Q: What is being bound, and what does the binding?

A: The target is a winged helix-turn-helix domain-containing protein from Streptomyces shenzhenensis, a fold best known for binding DNA. The binder is a nanobody, a single antibody domain whose three loops, CDR1 to CDR3, usually do most of the gripping. Structures and outcomes alike are computed: they reflect predicted interface quality, and no experiment stands behind them. Residues are numbered sequentially along each chain as shown.

Target sequence: MTDGHRPAGRLALHPDTRAVTLDGRTVRLSRKEFQLLALFVAEPDTVHTAAELVRRVWHAPPLPEAGPAVDVEVARLRAKLGFPPFLHGRRGAGYRLDASALSEAGPADAEGADPE

Starting binder sequence: QVQLQESGGGLVQAGGSLRLSCAASGGTFSSRAMGWFRQAPGKEREFVAASLGSIDFTYYADSVRGRFTISRDNAKNTVYLEMNSLKPEDTAVYYCAASNRRIIRLSRPESYGFWGQGTQVTVSS

Folding the sequences together gives this model.
């Protein structure tokens, strides 16, 4: 038997509905919130600076005045997810998602197959 | 069932360009993440690029960022991979893939339940 320890959060993305499932709870995200989360999930254990996020998510030059918009959107994302312990960071320091929040690859993809 | 067919592969000189196409049929296209993977002989299949078209998000492997562009034409149910500044290291069979409805990581093949047969890209030096 496993040690009874539940992994901190299990994330799954639902691009069709712009939603995320976290520990069995489904949360609808704004377009920008979903784009941020998709990037964090794609590159876990990596610190993403506000400048990088402006460039990669907003597709804009990383001017100093653009950082606060990133910080607002990440704050909204964190609040919607219930302040998950696996999403770290603060303004000025950048943001990181722990790989531990992402379950091992398993048969979950088979459950999500499109039933046409 | 989603069915995928790649085309557009071939032989090209280093520094050249090539455009791959992947036609989708038999299912919902516009709401899925679509990805490109590649496999060189003797290597594991590796992630190249993905598009979450419904939210206008694209993601690239570091090795191709800035050189490759993934795009979609929903009217034609087709996803493209435009490859510029090609290098011999880009030589591989390229596979188009469509995601399951639930995905965890865009860069992992386990997030994709439907695959094409592949198209060969060969970059000569």
């Amino acid at each position: 038997m496993t040690d009874g320890h539940r992994p901190a959060g299990r994330l799954a993305l639902h691009p069709d509905t712009r939603a995320v499932t976290l520990d069995g709870r489904t949360v609808r995200l704004s377009r920008k919130e979903f784009q941020l989360l998709a990037l964090f999930v794609a590159e876990p254990d990596t610190v993403h600076t506000a400048a990088e996020l402006v460039r990669r998510v907003w597709h804009a030059p990383p001017l100093p005045e653009a950082g606060p918009a990133v910080d607002v959107e990440v704050a909204r994302l964190r609040a919607k997810l219930g302040f998950p312990p696996f999403l770290h960071g603060r303004r000025g320091a950048g943001y990181r998602l722990d790989a531990s929040a992402l379950s091992e690859a398993g048969p979950a993809d088979a459950e999500g197959a499109d039933p046409e | 069932q989603v069915q995928l067919q790649e085309s557009g592969g071939g032989l090209v000189q280093a520094g050249g360009s090539l455009r791959l196409s992947c036609a989708a049929s038999g299912g919902t296209f516009s709401s899925r993440a679509m990805g490109w993977f590649r496999q060189a002989p003797g290597k594991e299949r590796e992630f190249v690029a993905a598009s979450l078209g419904s939210i206008d998000f694209t993601y690239y492997a570091d090795s191709v960022r800035g050189r490759f562009t993934i795009s979609r034409d929903n009217a034609k149910n087709t996803v493209y991979l435009e490859m510029n500044s090609l290098k011999p290291e880009d030589t591989a069979v390229y596979y188009c893939a469509a995601s399951n409805r639930r995905i965890i990581r865009l860069s992992r093949p386990e997030s994709y339940g439907f695959w094409g047969q592949g198209t060969q890209v060969t970059v000569s030096s």

Q: How does the starting design sit?

A: It leans mainly on CDR2 and CDR3. In CDR2, binder L52, I55 and F57 lie along target F34, Q35, A38 and L39, while Y59 rests on L39 and A42 and hydrogen-bonds E43. In CDR3, I103 pairs backbone to backbone with target L13, R102 forms a salt bridge with E111, and R105 covers P44 and L102. This design is the first template.

## Trial 1: positions 103 and 105

Q: In CDR3, I103 pairs with target L13 and also touches P15, while R105 lies on P44 and L102. Do the replacements I to L at position 103 and R to P at position 105 reduce the binder's predicted affinity for the target?

A: Yes, they reduce it by a wide margin, and the template stands. L103 keeps the backbone pairing but loses the side-chain contacts, and P105 only grazes V41, A42 and L102. The binder also shifts, giving up contacts with D16, F34 and R18, which probably matters more than either small change in shape.

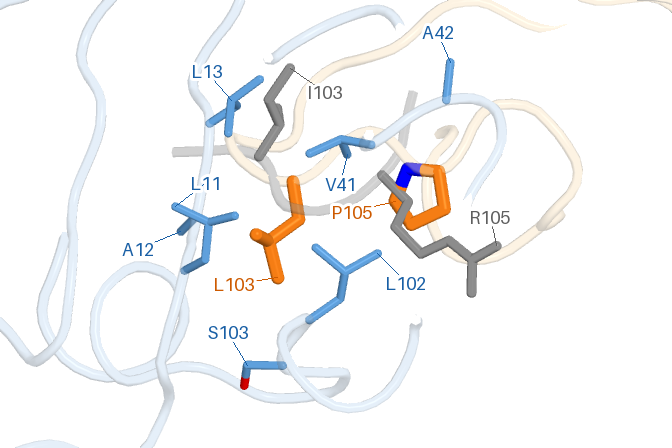
I to L at position 103 and R to P at position 105, near target L13, V41, A42 and L102, with old side chains gray, new ones orange and the target blue. In every panel, a dashed line is a polar contact in that particular model; the description keeps to bonds found in a majority of the models.

## Trial 2: positions 27 and 100

Q: G27 in CDR1 has no steady contact, and N100 in CDR3 rests on target D109. I would like to ask, if you don't mind, whether G to N at position 27 with N to R at position 100 is predicted to be bad news for binding.

A: No, it's good news, and this mutant becomes the template. N27 only brushes E116, and R100 lightly touches E111 and D114. A positive charge near those acids may help, but the two replacements are not separated.

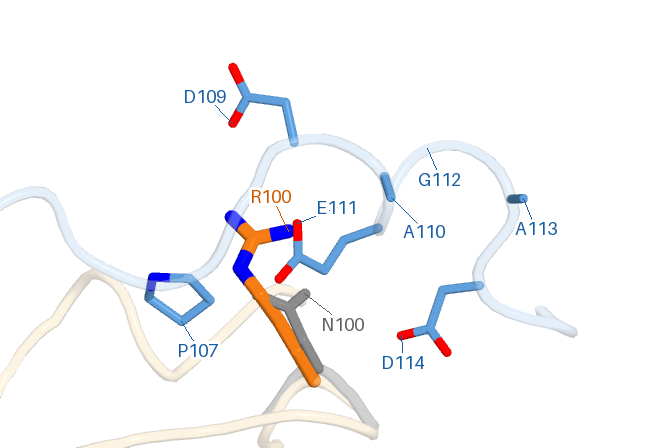
N to R at position 100, near target D109, E111 and D114.

## Trial 3: positions 100, 102 and 105

Q: R100 skims E111 and D114, R102 lies on A12 and H14, and R105 covers V41, P44 and L102. What is predicted to happen to binding when the binder carries R to V at position 100, R to K at position 102 and R to P at position 105?

A: Binding probably deteriorates badly, so the template stays. The whole pose is different: V100 pairs backbone to backbone with A108, K102 forms a salt bridge with E104, and P105 keeps only P44. The new salt bridge evidently doesn't make up for the displaced pose, though no single replacement can be blamed.

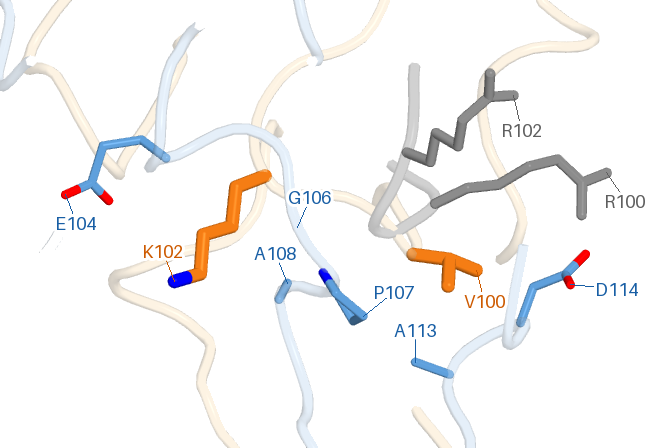
R to V at position 100 and R to K at position 102, near target E104, G106, A108 and D114, with the old binder laid onto the new pose.

## Trial 4: positions 59, 100 and 105

Q: Y59 in CDR2 touches L39, A42 and E43 and hydrogen-bonds E43; R100 and R105 sit as before. Would the mutant with Y to K at position 59, R to V at position 100 and R to P at position 105 hurt the binder's predicted grip?

A: No, it would improve it, and all three replacements carry forward. K59 rests on E43, V100 on D109, and P105 on P44 and L102. The pose shifts, bringing I103 onto A38 but costing S31 its contacts with D16. Lysine's positive charge suits acidic E43, a likely but unisolated benefit.

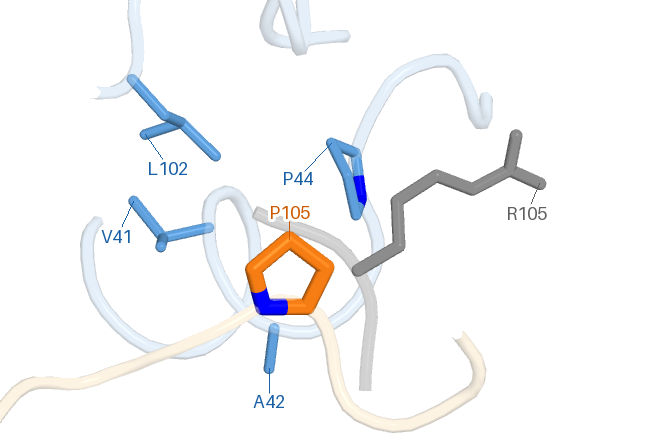
R to P at position 105, near target V41, A42, P44 and L102, with the old binder laid onto the new pose.

## Trial 5: positions 102, 103 and 104

Q: R102 now has a salt bridge with D109, I103 touches L13, P15, A38 and V41, and I104 grazes V41 and A42. Do R to K at position 102, I to L at position 103 and I to L at position 104 reduce the predicted affinity?

A: No, they leave it about as it is, and the template is kept. K102 holds the salt bridge, L103 holds all its contacts, and L104 reaches A105. Charge and greasiness are conserved, which probably explains the small effect.

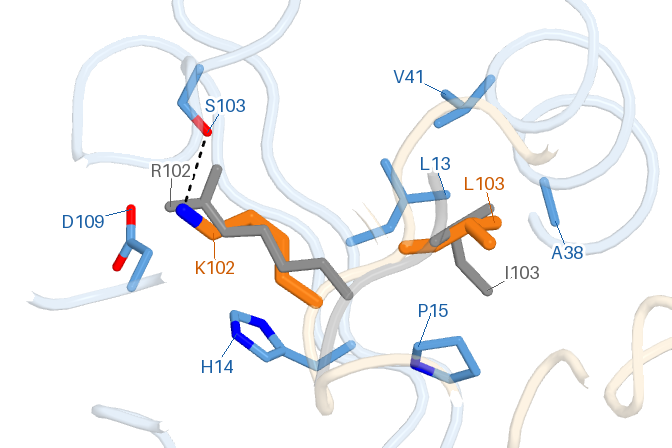
R to K at position 102 and I to L at position 103, near target L13, A38, V41 and D109.

## Trial 6: positions 55, 102 and 113

Q: I55 in CDR2 lies on F34 and Q35, R102 bridges to D109, and G113 in CDR3 has no steady contact. May I ask whether I to P at position 55, R to K at position 102 and G to A at position 113 are predicted to be bad news for binding?

A: Neither good nor bad, so the template stays. P55 adds A38 to its contacts, K102 switches its salt bridge to D16, and A113 touches nothing steadily. R101 gains a salt bridge with D109, but I103 loses its backbone pairing with L13. Gains and losses may simply cancel.

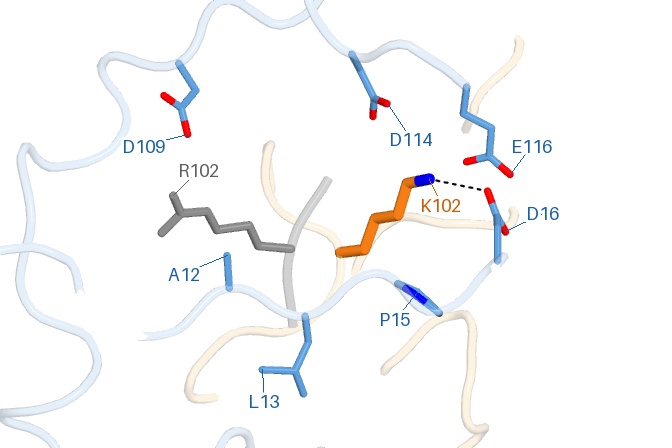
R to K at position 102, near target A12, P15, D16 and D109.

## Trial 7: positions 52, 103 and 104

Q: L52 in CDR2 only grazes A38 and A42, I103 fills the patch around L13, P15, A38 and V41, and I104 grazes V41 and A42. What probably happens to binding with L to I at position 52, I to F at position 103 and I to L at position 104?

A: Binding probably deteriorates sharply, and the template is unchanged. F103 gains F34 but loses V41, I52 still grazes A42, and L104 reaches A105. Phenylalanine may be too bulky here, though the contacts alone don't explain so large a drop.

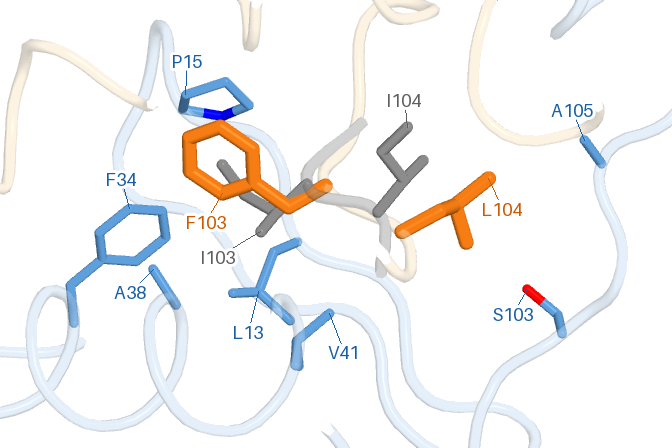
I to F at position 103 and I to L at position 104, near target L13, F34, A38, V41 and A105.

## Trial 8: positions 28, 103 and 105

Q: T28 in CDR1 has no steady contact, I103 sits in its greasy patch, and P105 lies on P44 and L102. Would T to I at position 28, I to G at position 103 and P to D at position 105 hurt the predicted grip?

A: Yes, they would weaken it greatly, and the template remains. The model finds no placement it trusts, so there are no new contacts to read. Glycine removes the side chain at 103 and aspartate puts a charge beside nonpolar residues; either could be responsible.

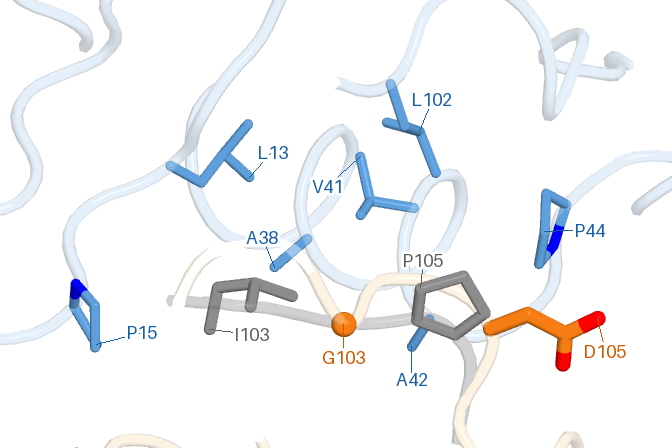
I to G at position 103 and P to D at position 105, near target L13, A38, P44 and L102, with the mutant laid onto the earlier design's pose.

## Trial 9: positions 31, 32 and 106

Q: S31 in CDR1 grazes P15 and D16, R32 has no steady contact, and L106 in CDR3 pairs backbone to backbone with A42 and rests on it. Do S to R at position 31, R to L at position 32 and L to G at position 106 reduce the predicted affinity?

A: Yes, they reduce it heavily, and the template holds. Again no reliable placement emerges. The loss of leucine's greasy side chain at 106 is a plausible cause, but the trial doesn't isolate it.

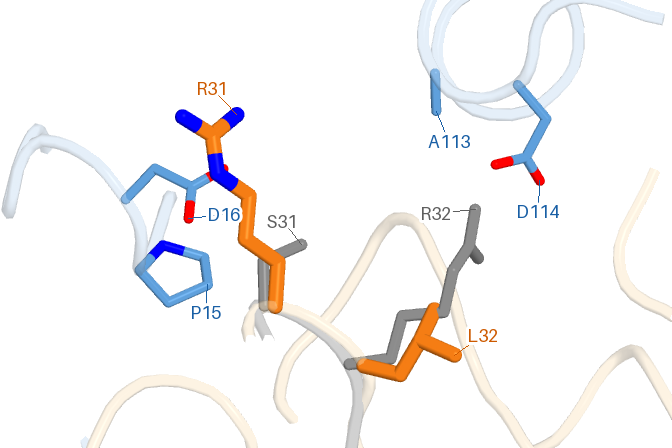
S to R at position 31 and R to L at position 32, near target P15, D16, A113 and D114, with the mutant laid onto the earlier design's pose.

## Trial 10: positions 100, 103 and 106

Q: V100 rests on D109, I103 on its usual patch, and L106 on A42. I wonder, if you don't mind, whether V to Y at position 100, I to L at position 103 and L to F at position 106 are predicted to be bad news for binding.

A: Yes, very bad news, and the template stays. L103 and F106 keep their contacts, but Y100 moves to A105, G106, P107 and A110. R108 loses its salt bridge with D45, and R101 its hydrogen bond to the backbone of A113. The added bulk of two aromatic rings may disturb the fit.

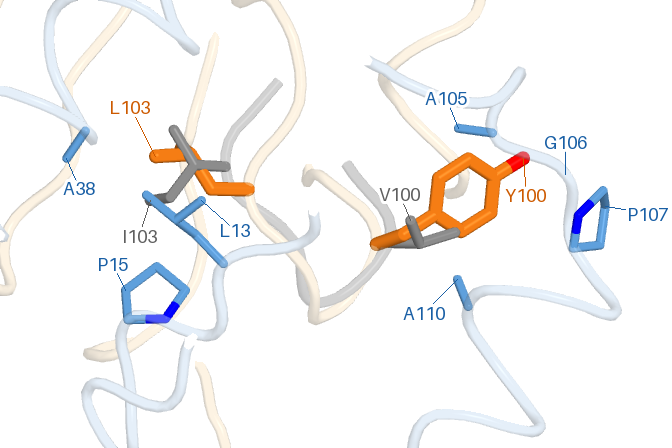
V to Y at position 100 and I to L at position 103, near target L13, A38, A105, P107 and A110.

## Trial 11: positions 32, 105 and 114

Q: R32 and F114 have no steady contact, while P105 rests on P44 and L102. What is predicted to happen to binding with R to G at position 32, P to L at position 105 and F to I at position 114?

A: Binding probably deteriorates severely, so the template is kept. The model can't place this mutant with any assurance. The old contacts don't explain why, since leucine is as nonpolar as proline and the other two positions touch little.

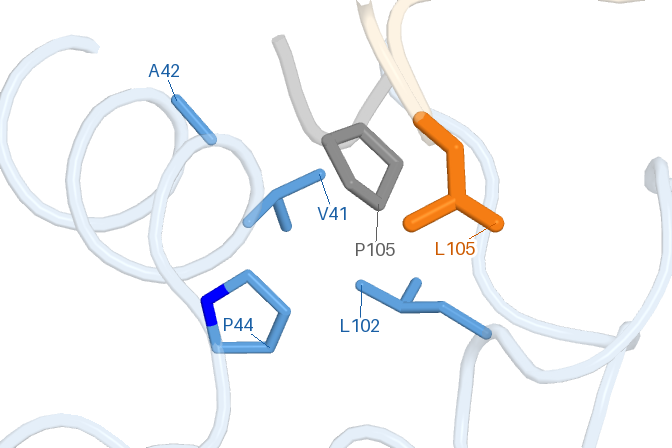
P to L at position 105, near target V41, A42, P44 and L102.

## Trial 12: positions 102 and 103

Q: R102 bridges to D109 and touches A12, and I103 fills its patch. Would R to K at position 102 with I to L at position 103 hurt the predicted grip?

A: Yes, it would weaken it greatly, and the template stands. K102 keeps the salt bridge and L103 keeps every contact, though R108 loses D45. The contacts don't account for the size of the fall. The same pair is roughly neutral in trial 5, where leucine also sits at 104, so that leucine seems to compensate.

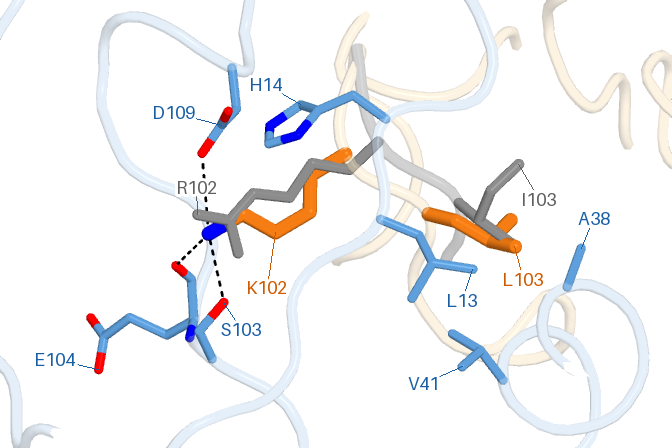
R to K at position 102 and I to L at position 103, near target L13, V41, S103, E104 and D109.

## Trial 13: positions 103 and 113

Q: I103 touches L13, P15, A38 and V41, and G113 nothing steady. Do I to L at position 103 and G to A at position 113 reduce the predicted affinity?

A: Yes, they plainly reduce it, and the template remains. L103 keeps the backbone pairing but loses P15, and A113 still has no steady contact. R101 exchanges the backbone of A113 for a salt bridge with D114. The thinner greasy contact at 103 is a likely factor.

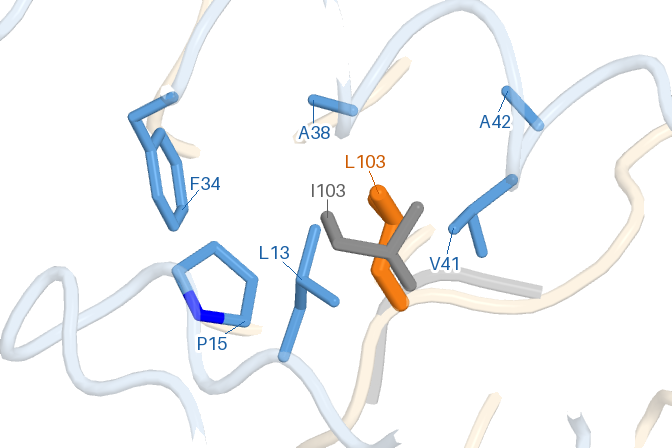
I to L at position 103, near target L13, P15, A38 and V41.

## Trial 14: positions 28, 55 and 57

Q: T28 has no steady contact, I55 lies on F34 and Q35, and F57 on L39 and V57. Might I ask whether T to I at position 28, I to R at position 55 and F to W at position 57 are predicted to be bad news for binding?

A: Yes, it's bad news, and the template is unchanged. R55 merely grazes Q35, while W57 rests on A38 and L39 and hydrogen-bonds the backbone of R56. I28 finds no steady partner. Swapping a greasy side chain for a charged one beside F34 is the likeliest cost.

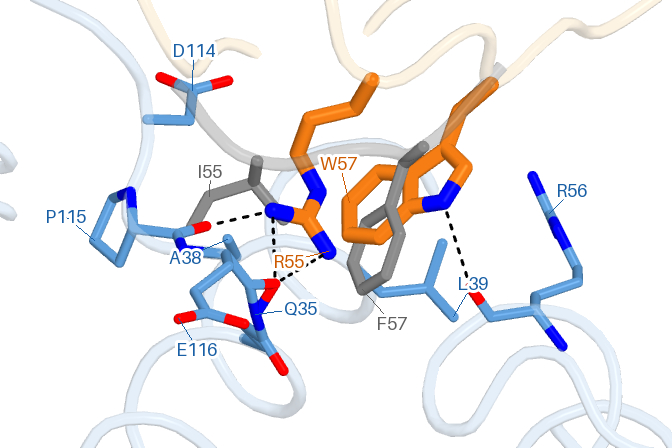
I to R at position 55 and F to W at position 57, near target Q35, A38, L39 and R56.

## Trial 15: positions 55, 59 and 100

Q: I55 lies on F34 and Q35, K59 on E43, and V100 on D109. What probably happens to binding with I to P at position 55, K to Y at position 59 and V to N at position 100?

A: Binding probably deteriorates by a wide margin, so the template stays. P55 touches F34 and A38, Y59 still rests on E43, and N100 only grazes A108 and D109. The pose shifts, costing R102 its salt bridge with D109 and I103 its pairing with L13. Losing lysine's charge beside E43 may contribute.

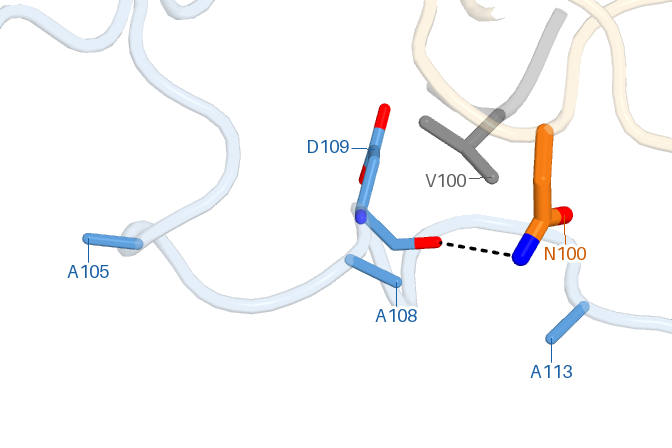
V to N at position 100, near target A105, A108, D109 and A113.

## Trial 16: positions 55, 104 and 113

Q: I55 lies on F34 and Q35, I104 grazes V41 and A42, and G113 has no steady contact. Would I to P at position 55, I to L at position 104 and G to A at position 113 hurt the predicted grip?

A: No, they would improve it, and all three enter the template. P55 adds A38, L104 also grazes A105, and I103 gains F34; A113 still touches nothing steadily. The fuller nonpolar contact probably helps, though the share of each replacement is unknown.

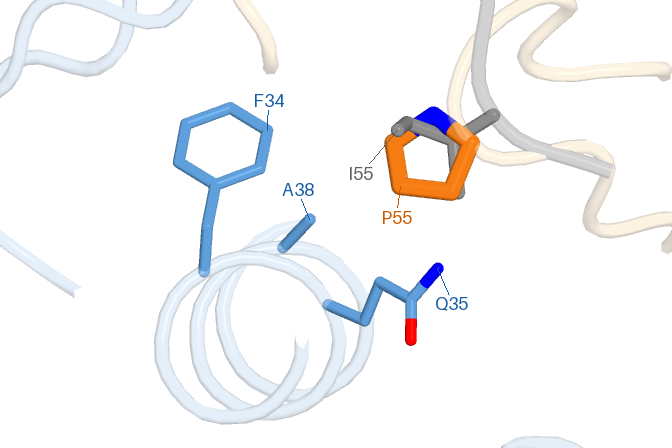
I to P at position 55, near target F34, Q35 and A38.

## Trial 17: positions 27, 103 and 104

Q: N27 now hydrogen-bonds the backbone of D114, I103 touches L13, P15, F34, A38 and V41, and L104 grazes V41, A42 and A105. Do N to S at position 27, I to K at position 103 and L to W at position 104 reduce the predicted affinity?

A: Yes, they reduce it drastically, and the template stands. No trustworthy placement is found. A lysine charge in the greasy patch around 103 is a likely culprit, with tryptophan's bulk at 104 another candidate.

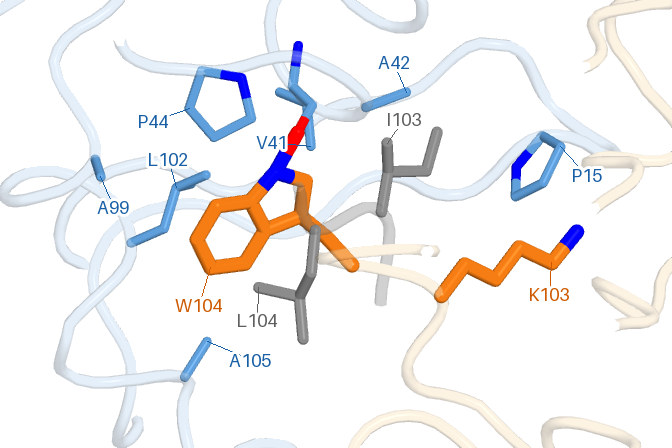
I to K at position 103 and L to W at position 104, near target P15, V41, A42, L102 and A105.

## The final design

Q: Which design ends up best?

A: The mutant from trial 16, predicted to be far better than the starting design.

Final binder sequence: QVQLQESGGGLVQAGGSLRLSCAASGNTFSSRAMGWFRQAPGKEREFVAASLGSPDFTKYADSVRGRFTISRDNAKNTVYLEMNSLKPEDTAVYYCAASVRRILPLSRPESYAFWGQGTQVTVSS

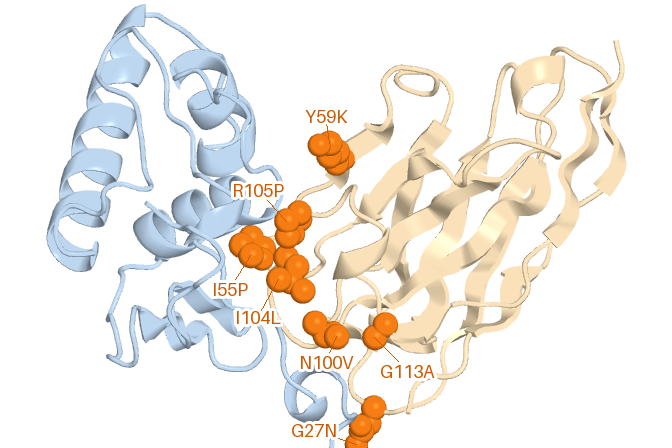
The whole final complex, target pale blue and binder pale orange, with side chains that differ from the start as orange spheres.

## What this target wants from a binder

Q: Which positions carry the interface, and what does each need?

A: The predictions favor a greasy CDR3 center. Isoleucine at 103 meets L13, P15, F34, A38 and V41; leucine there ranges from neutral to far worse, and phenylalanine, glycine and lysine all appear in mutants that fare far worse. Leucine at 106 covers A42, and neither glycine nor phenylalanine appears there in a successful mutant. Proline at 105 sits on P44 and L102 in the best design, but it also appears in two failures, so its value depends on its company.

In CDR2, nonpolar side chains at 55 and 57 suit F34, Q35, A38 and L39, and lysine at 59 suits acidic E43. At the acidic edge, arginines at 101, 102 and 108 form salt bridges with D16, D109 and D45; lysine at 102 is never part of an improvement. Valine at 100 accompanies the best results, while tyrosine and asparagine accompany large losses.

Q: What is best avoided?

A: The predictions speak against charge or missing side chains in the greasy center, extra bulk there, and anything that shifts the binder out of place. Most replacements are tried together, so these are leanings rather than rules.